Researcher: The target is an anti-anti-sigma factor from Phycisphaerae bacterium.

Target sequence: MTDTSLLQIFEHDGITNVEFVESNILDEMCIRRIGDEIASVIDRKGLPKIVLNFDNVSALSSSALGMLITLNTKVGDKKGSLILACIKGPIADVFRITKLDKAFTICDSMAEALSSLR

Starting minibinder: GDEEREEIRRMFRELIRELKRRKSRSARIAIRLVREILRNLEETPDLEEAAEEAEELFEEFLEFIDYDDPEDLAVAALFGQYLVAFRKIARALQ

A model of the two together, with the target as the first chain:
Amino acid sequence: MTDTSLLQIFEHDGITNVEFVESNILDEMCIRRIGDEIASVIDRKGLPKIVLNFDNVSALSSSALGMLITLNTKVGDKKGSLILACIKGPIADVFRITKLDKAFTICDSMAEALSSLR
Amino acid sequence: GDEEREEIRRMFRELIRELKRRKSRSARIAIRLVREILRNLEETPDLEEAAEEAEELFEEFLEFIDYDDPEDLAVAALFGQYLVAFRKIARALQ
Repeated sequence: MTDTSLLQIFEHDGITNVEFVESNILDEMCIRRIGDEIASVIDRKGLPKIVLNFDNVSALSSSALGMLITLNTKVGDKKGSLILACIKGPIADVFRITKLDKAFTICDSMAEALSSLR
Repeated sequence: GDEEREEIRRMFRELIRELKRRKSRSARIAIRLVREILRNLEETPDLEEAAEEAEELFEEFLEFIDYDDPEDLAVAALFGQYLVAFRKIARALQ
């Protein structure tokens, strides 16, 4: 198996909690694989409720942000919920300056994210 | 100083190279504004003022993007990352 897992995915009470193995989400092939894996989760669920936990993530490329936009649209098409949790530091600054904080549901903590989905 | 200004020039030249690969209307608009940032950088002695001018141009850019278009948002995110870095460098000179 040449594929090292790029995500840790936990299912609990109808909520999919996604954690990132890598702290820097910059490589195009990794981004495509991450996007495909999360899209597969969305496709399998009738009503996707997904939290992406960014606690471990220090950097995102523009391609990674494009992936997130695509996933957000896909979840919305199914009337589901996609929450970005624990976005901090320079990543939070990029979301604020670009007004992306208005396009996504963003929570400061996992506790807040999980609460909003129950 | 001169080292920080040259670093900022290198950053925005790199941004232009990345934007040229995209071949989109929003990328072409962004390139024009980044070139304006580079011109203003040469004319503005105070880097914090230059960063503020760059952020004003970015606000203009955001008025033209479609937040439902993944390409527009990707360009905005790319452009925005360089502005965050610029402001950080400008503040470090205090």

Modeller: All structures and binding effects here are computed estimates, which only experiments could confirm.

Researcher: In the binder's fourth helix, Leu78 packs against the target's Ser62, and Val84 against its Asp93 and Val94. What do L78Q and V84R do?

Modeller: They are predicted to weaken binding greatly, so the starting design remains the incumbent, the best so far. No reliable bound arrangement emerges. Both substitutions put polar groups where hydrocarbon met the target, and either could be responsible.

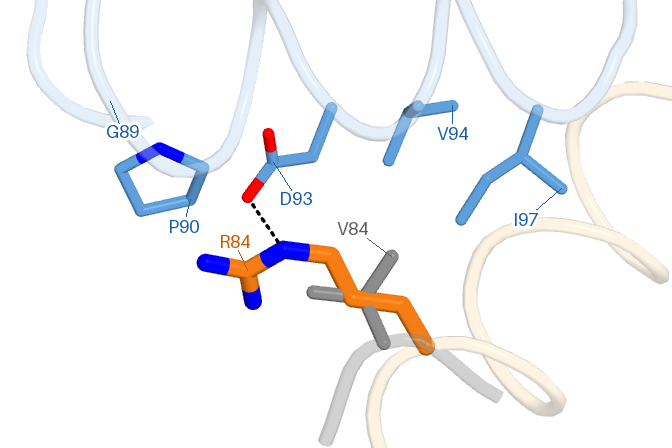
V84R near the target's Asp93, Val94 and Ile97, with the old side chain gray, the new one orange and target residues blue. Dashes in these pictures mark polar contacts in a single prediction; the text counts only contacts that most of the models share.

Researcher: What about A76L and Q81H? Ala76 grazes the target's Thr98, while Gln81 hydrogen-bonds to the backbone of its Leu60 and packs on Val94.

Modeller: This variant scores above the start and becomes the incumbent. Leu76 packs against Thr98, and His81 keeps the backbone bond while lying against the target's Ser61 and Ser62. The longer leucine probably fills spare room, though the histidine may contribute as well.

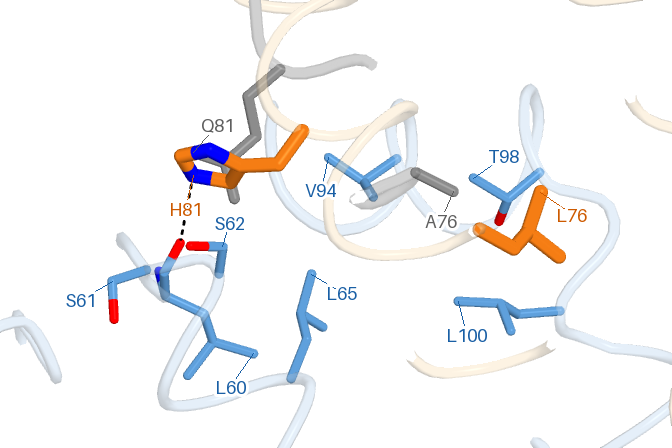
Q81H and A76L beside the target's Leu60, Ser61, Ser62 and Thr98.

Researcher: Gly80 hardly reaches the target's Thr98, and Leu83 rests on its Ile97. How do G80Y and L83W fare?

Modeller: They score level with the incumbent, which stays. The binder shifts, and Tyr80 meets the target's Ser62, Leu65, Val94 and Thr98. Trp83 finds no stable contact, however, and the binder's Phe58 and Leu76 lose theirs. Gains and losses seem to cancel.

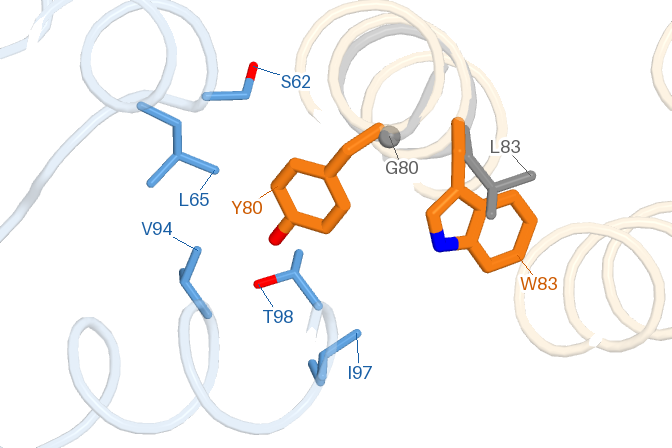
G80Y and L83W near the target's Leu65, Val94, Ile97 and Thr98, with the old binder overlaid on the new pose.

Researcher: And F58Y with L73Y? Phe58, in the third helix, covers the target's Ile97 and Thr98, and Leu73, in the fourth, touches its Ile69 and Ala103.

Modeller: Predicted binding is far worse, and both are dropped. The binder has no dependable placement. A tyrosine ring may be too bulky at 73, or the added hydroxyl awkward at 58.

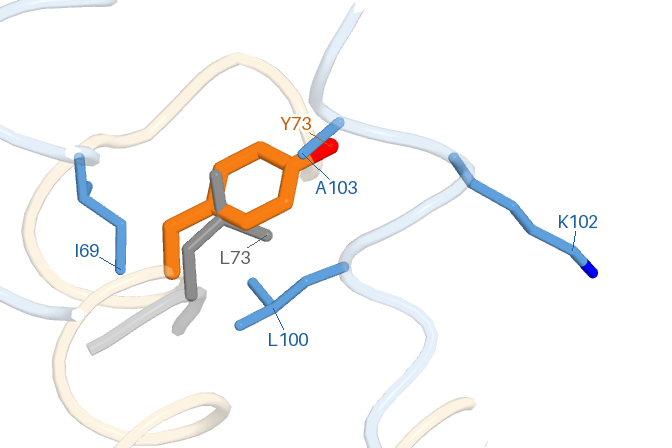
L73Y among the target's Ile69, Leu100, Lys102 and Ala103.

Researcher: Leu62 lies against the target's Thr98 and Lys99, and Val84 against its Asp93, Val94 and Ile97. What happens with L62E and V84H?

Modeller: The pair scores below the incumbent and is set aside. Glu62 forms a salt bridge with the target's Lys102 but leaves Thr98, and His84 holds only Ile97. The binder's Tyr67 also loses its hydrogen bond to the Thr98 backbone. An exposed charge pair apparently cannot repay those losses.

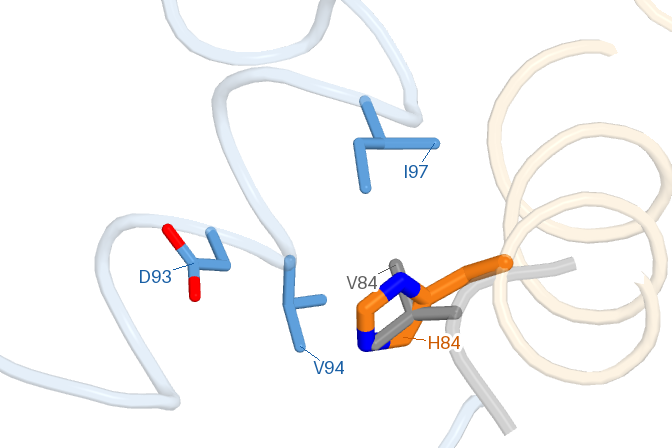
V84H beside the target's Asp93, Val94 and Ile97.

Researcher: Take E55L and F58N. Glu55 has no lasting target contact, and Phe58 sits on the target's Ile97 and Thr98.

Modeller: Together they are predicted to strengthen binding, giving a new incumbent. Leu55 packs on Ile97, and Asn58 hydrogen-bonds to that residue's backbone. The binder's Arg87 gains a salt bridge with the target's Asp93, though it also nears the like-charged Arg96. Leucine plausibly takes over the nonpolar role while the small amide satisfies an exposed backbone group.

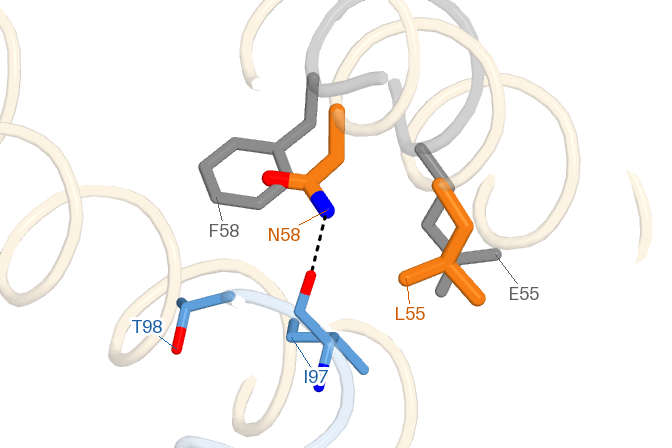
F58N and E55L next to the target's Ile97 and Thr98.

Researcher: Early in the fourth helix, Pro70 brushes the target's Ile69 and Thr73, and Ala74 brushes Ile69. What of P70E and A74K?

Modeller: This variant is superior by the score, and both substitutions carry forward. Glu70 and Lys74 each hydrogen-bond to the target's Thr70. Glu70 also packs on Thr73, and Lys74 on Gly66 and Ile69. Long side chains probably suit this edge because their stems cover surface while their tips reach a hydroxyl.

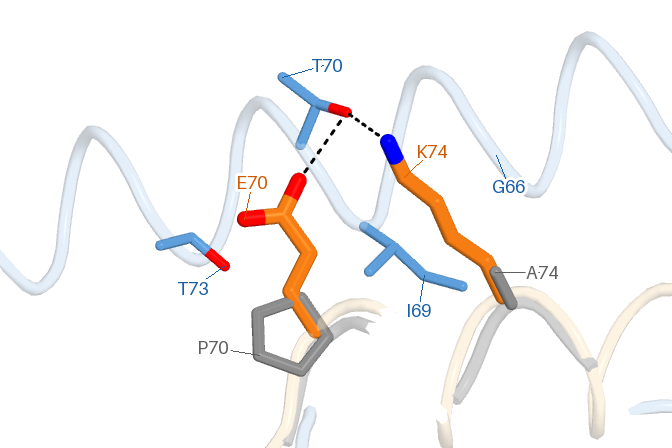
P70E and A74K facing the target's Gly66, Ile69, Thr70 and Thr73.

Researcher: How about E18S and Y67F? Glu18 only skims the target's Ser62. Tyr67, in a loop, hydrogen-bonds to the target's Thr98 backbone and packs on Lys99 and Lys102.

Modeller: They are predicted to impair binding severely and are discarded. Ser18 makes no steady contact. Phe67 lies against the target's Lys102 and Ala103 without the hydrogen bond, and the binder's Leu62 and Leu76 come off Thr98. The missing hydroxyl is the likelier cause, as it may anchor this region, though E18S is not excluded.

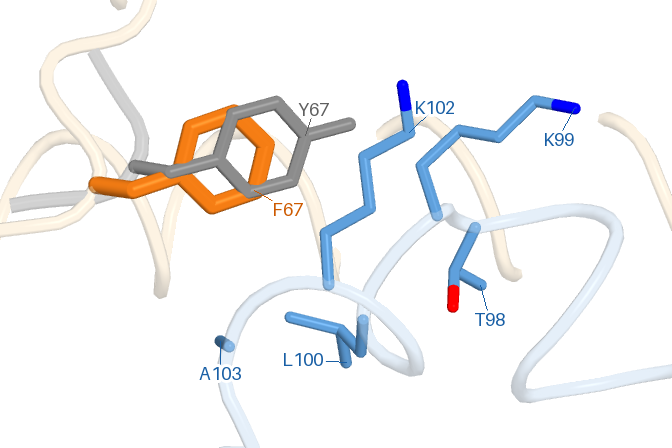
Y67F near the target's Thr98, Lys99, Lys102 and Ala103.

Researcher: Leu62 contacts the target's Thr98 and Lys99, while Lys88 has no regular partner. What do L62K and K88R give?

Modeller: A variant inferior by the score, so the incumbent holds. Lys62 keeps Thr98 and bonds to the target's Ile97 backbone, but loses Lys99. Arg88 reaches the target's Pro90. With glutamate also faring poorly at 62, that site may prefer an uncharged side chain.

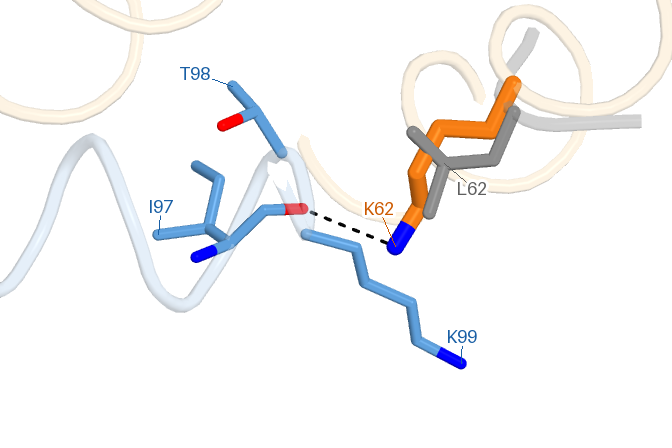
L62K beside the target's Ile97, Thr98 and Lys99.

Researcher: Consider D2G and H81I. Asp2 has no steady contact, and His81 bonds to the target's Leu60 backbone and packs on Ser62 and Leu65.

Modeller: Predicted binding is essentially unchanged, and neither is adopted. Gly2 stays out of contact. Ile81 cannot make the hydrogen bond but packs on the target's Ser61, Ser62, Leu65 and Val94, which may compensate.

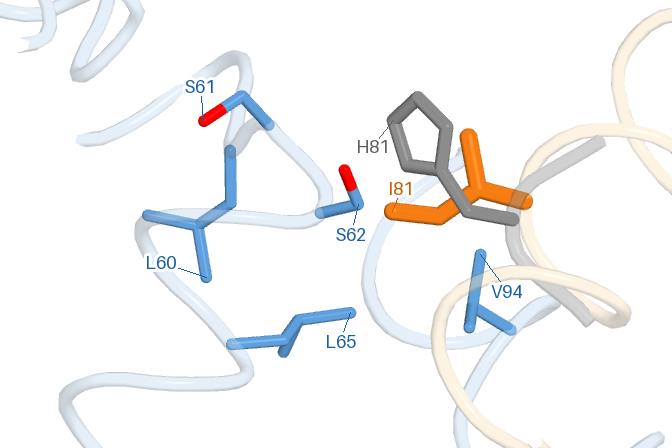
H81I among the target's Leu60, Ser61, Ser62, Leu65 and Val94.

Researcher: What if His81, with those same contacts, changes through H81N, alongside L73I? Leu73 touches the target's Ile69 and Ala103.

Modeller: That scores far below the incumbent and is rejected. Ile73 packs on the target's Leu65, Ile69 and Leu100, but Asn81 merely grazes Val94. Asparagine offers neither histidine's bond nor isoleucine's packing here, which may explain the drop, although branching at 73 could also matter.

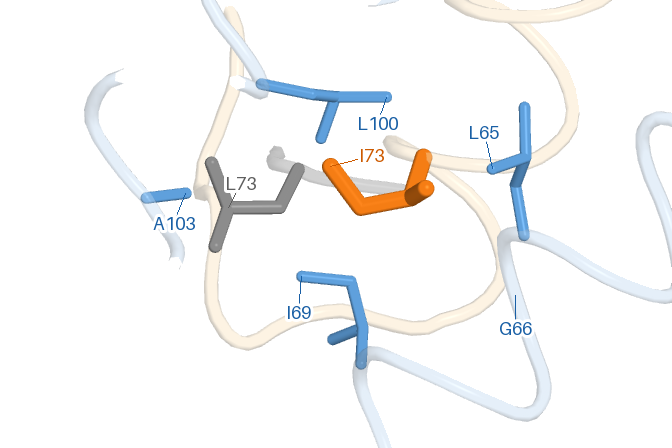
L73I near the target's Leu65, Ile69, Leu100 and Ala103.

Researcher: Leu76 packs on the target's Thr98, and Leu83 on its Ile97. How do L76F and L83V compare?

Modeller: The variant is predicted to bind much worse, so both leucines stay. Phe76 still meets Thr98, but the binder's Leu62 loses it, and Tyr67's backbone bond moves from Thr98 to Lys99. Val83 no longer holds Ile97. The ring may crowd its neighbours, while valine seems too short.

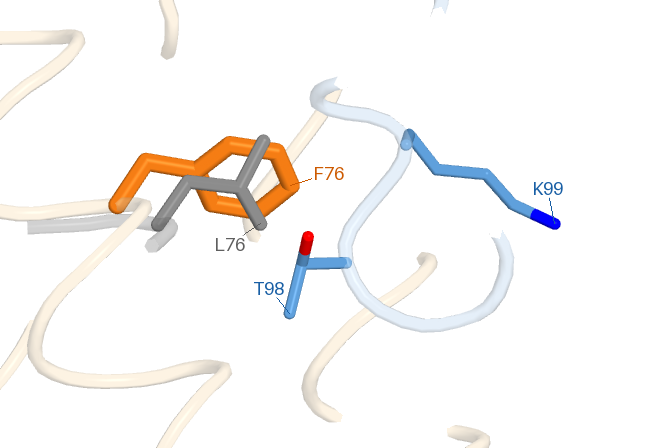
L76F beside the target's Thr98 and Lys99.

Researcher: And L73F with K88L? Leu73 sits against the target's Ile69 and Ala103, and Lys88 has no stable contact.

Modeller: These are predicted to weaken binding sharply and are not kept. No trustworthy complex forms. Both variants with a ring at 73 end this way, suggesting limited room, though each carries another substitution.

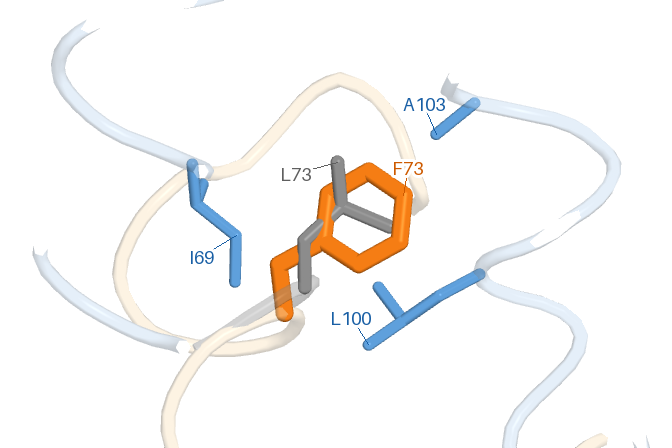
L73F near the target's Ile69, Leu100 and Ala103.

Researcher: Leu78 now scarcely touches the target's Ser62, and Lys88 remains unpartnered. What about L78M and K88Q?

Modeller: They are predicted to improve binding, and this becomes the incumbent. Met78 packs on Ser62 and Gln88 on the target's Pro90. Flexible methionine may reach where leucine falls short, and neutral glutamine may settle more readily against proline, but their shares cannot be separated.

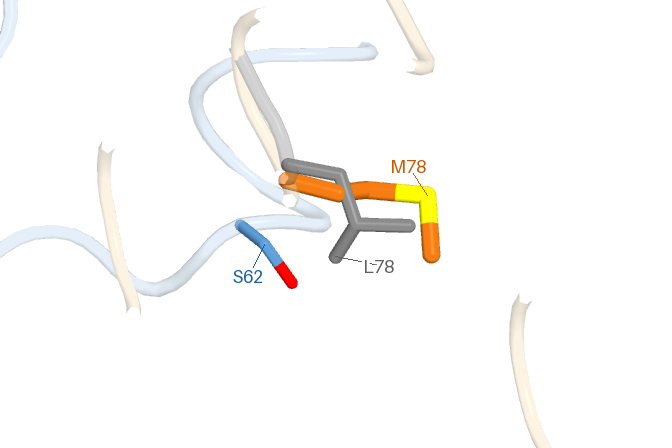
L78M next to the target's Ser62.

Researcher: Neither Lys20 nor Glu53 steadily touches the target. What follows from K20E and E53R?

Modeller: The score hardly moves, and the incumbent stands. Neither new residue engages the target, so these charge reversals probably lie too far away to matter.

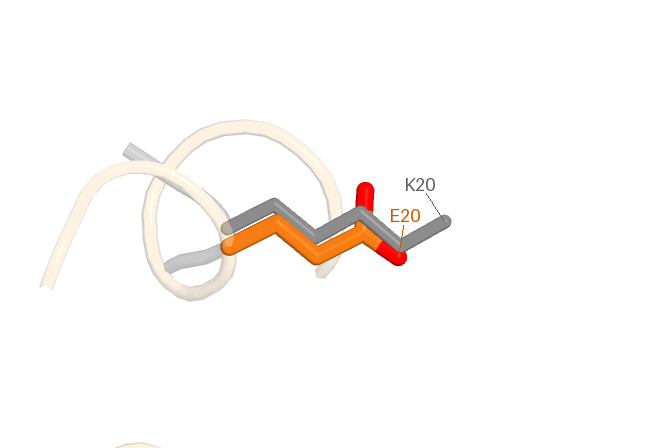
K20E, with no target residue close enough to draw.

Researcher: Glu70 hydrogen-bonds to the target's Thr70, and Leu73 now packs on its Ile69 and Leu100. What do E70M and L73Q do?

Modeller: They tie with the incumbent, near enough, and are left out. Met70 trades the bond for packing on the target's Thr70 and Thr73, and Gln73 keeps leucine's partners. The binder's His81 loses its backbone bond. Position 73 may depend more on a slender shape than on being nonpolar.

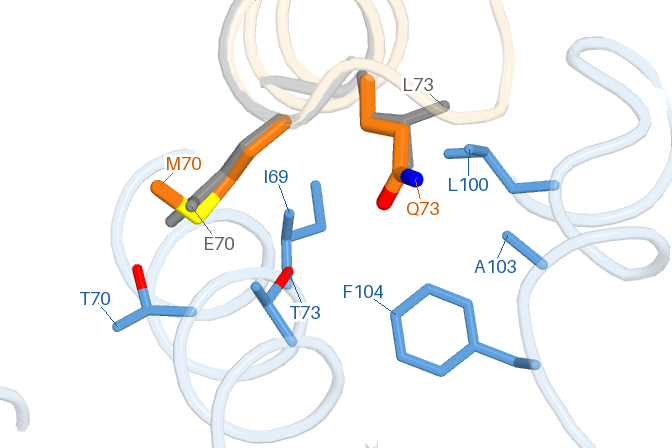
L73Q and E70M facing the target's Ile69, Thr70, Thr73 and Leu100.

Researcher: What about L62K paired with L83I? Leu62 rests on the target's Thr98 and Lys99, and Leu83 on its Ile97.

Modeller: The combination is predicted to impair binding, so nothing changes. Ile83 keeps Ile97. Lys62 packs on Ile97 and Thr98 and bonds to the Ile97 backbone, but again leaves Lys99. This repeat casts suspicion on the lysine, whose charge may sit poorly near the target's own lysines.

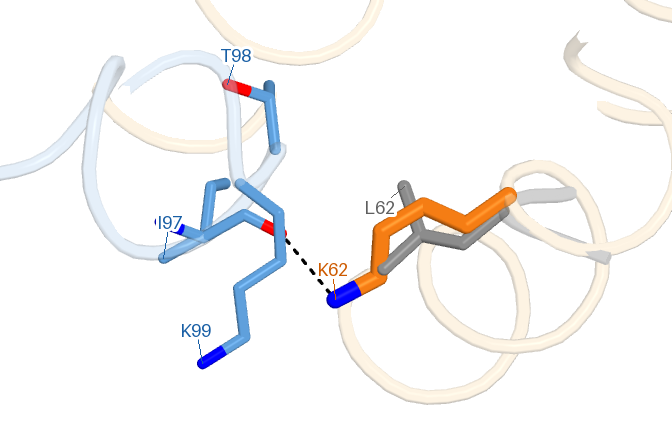
L62K alongside the target's Ile97, Thr98 and Lys99.

Researcher: Asp46, in a loop, has no consistent contact, and Leu76 lies on the target's Thr98. How do D46N and L76V fare?

Modeller: Predicted binding is about the same, and the incumbent remains. Asn46 makes no contact either, and Val76 still packs on Thr98. A modest aliphatic side chain seems sufficient there.

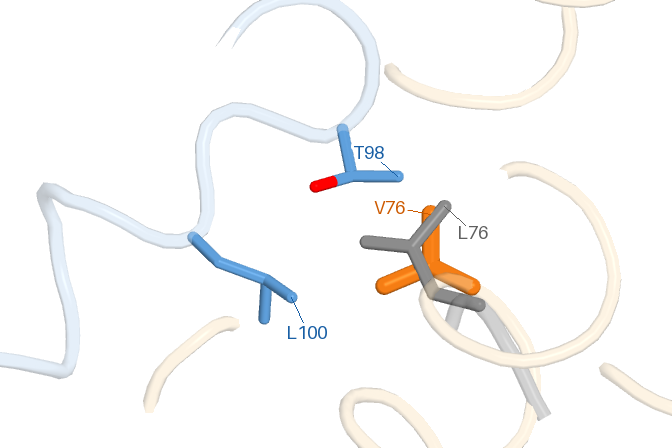
L76V near the target's Thr98 and Leu100.

Researcher: And H81V with Y82I? His81 bonds to the target's Leu60 backbone and packs on Ser61, Ser62 and Leu65, while Tyr82 just brushes Ser62.

Modeller: This variant scores on a par with the incumbent and does not replace it. Val81 packs on the target's Ser62 and Val94, and Ile82 has no stable contact. As with isoleucine at 81, nonpolar packing appears to stand in for the hydrogen bond.

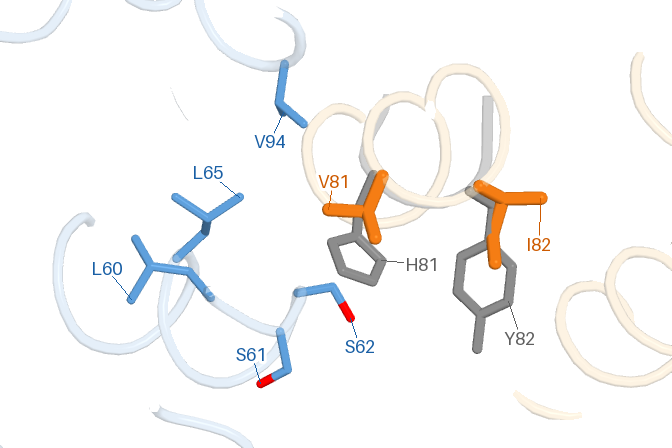
H81V and Y82I near the target's Leu60, Ser62, Leu65 and Val94.

Researcher: Which design comes out best overall?

Modeller: The one carrying E55L, F58N, P70E, A74K, A76L, L78M, Q81H and K88Q. It is predicted to bind far better than the start, with a confidently modelled interface.

Final sequence: GDEEREEIRRMFRELIRELKRRKSRSARIAIRLVREILRNLEETPDLEEAAEEALELNEEFLEFIDYDDEEDLKVLAMFGHYLVAFRQIARALQ

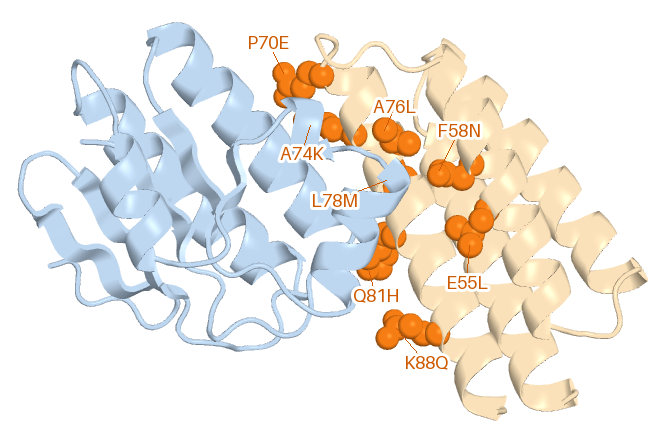
The final complex, with the target pale blue, the binder pale orange and side chains that differ from the start as orange spheres.

Researcher: What does this target want from a binder?

Modeller: Since substitutions come in pairs, single-position lessons are inferences. The predictions favor aliphatic packing on the target's Ile97 and Thr98, supplied by the binder's Leu62, Leu76, Leu83 and Val84, with Asn58 and Tyr67 hydrogen-bonding to the backbone there. Position 73 suits a slender side chain against the target's Ile69 and Leu100, and 81 suits histidine or a branched nonpolar residue near its Ser62.

Around the edges they favor long side chains: the binder's Glu70 and Lys74 at the target's Thr70, Met78 at Ser62, Arg87 at Asp93 and Gln88 at Pro90. They disfavor charge at 62, losing the hydroxyl at 67, aromatic rings at 73 or 76, asparagine at 81, shortening 83, and large polar residues at 84.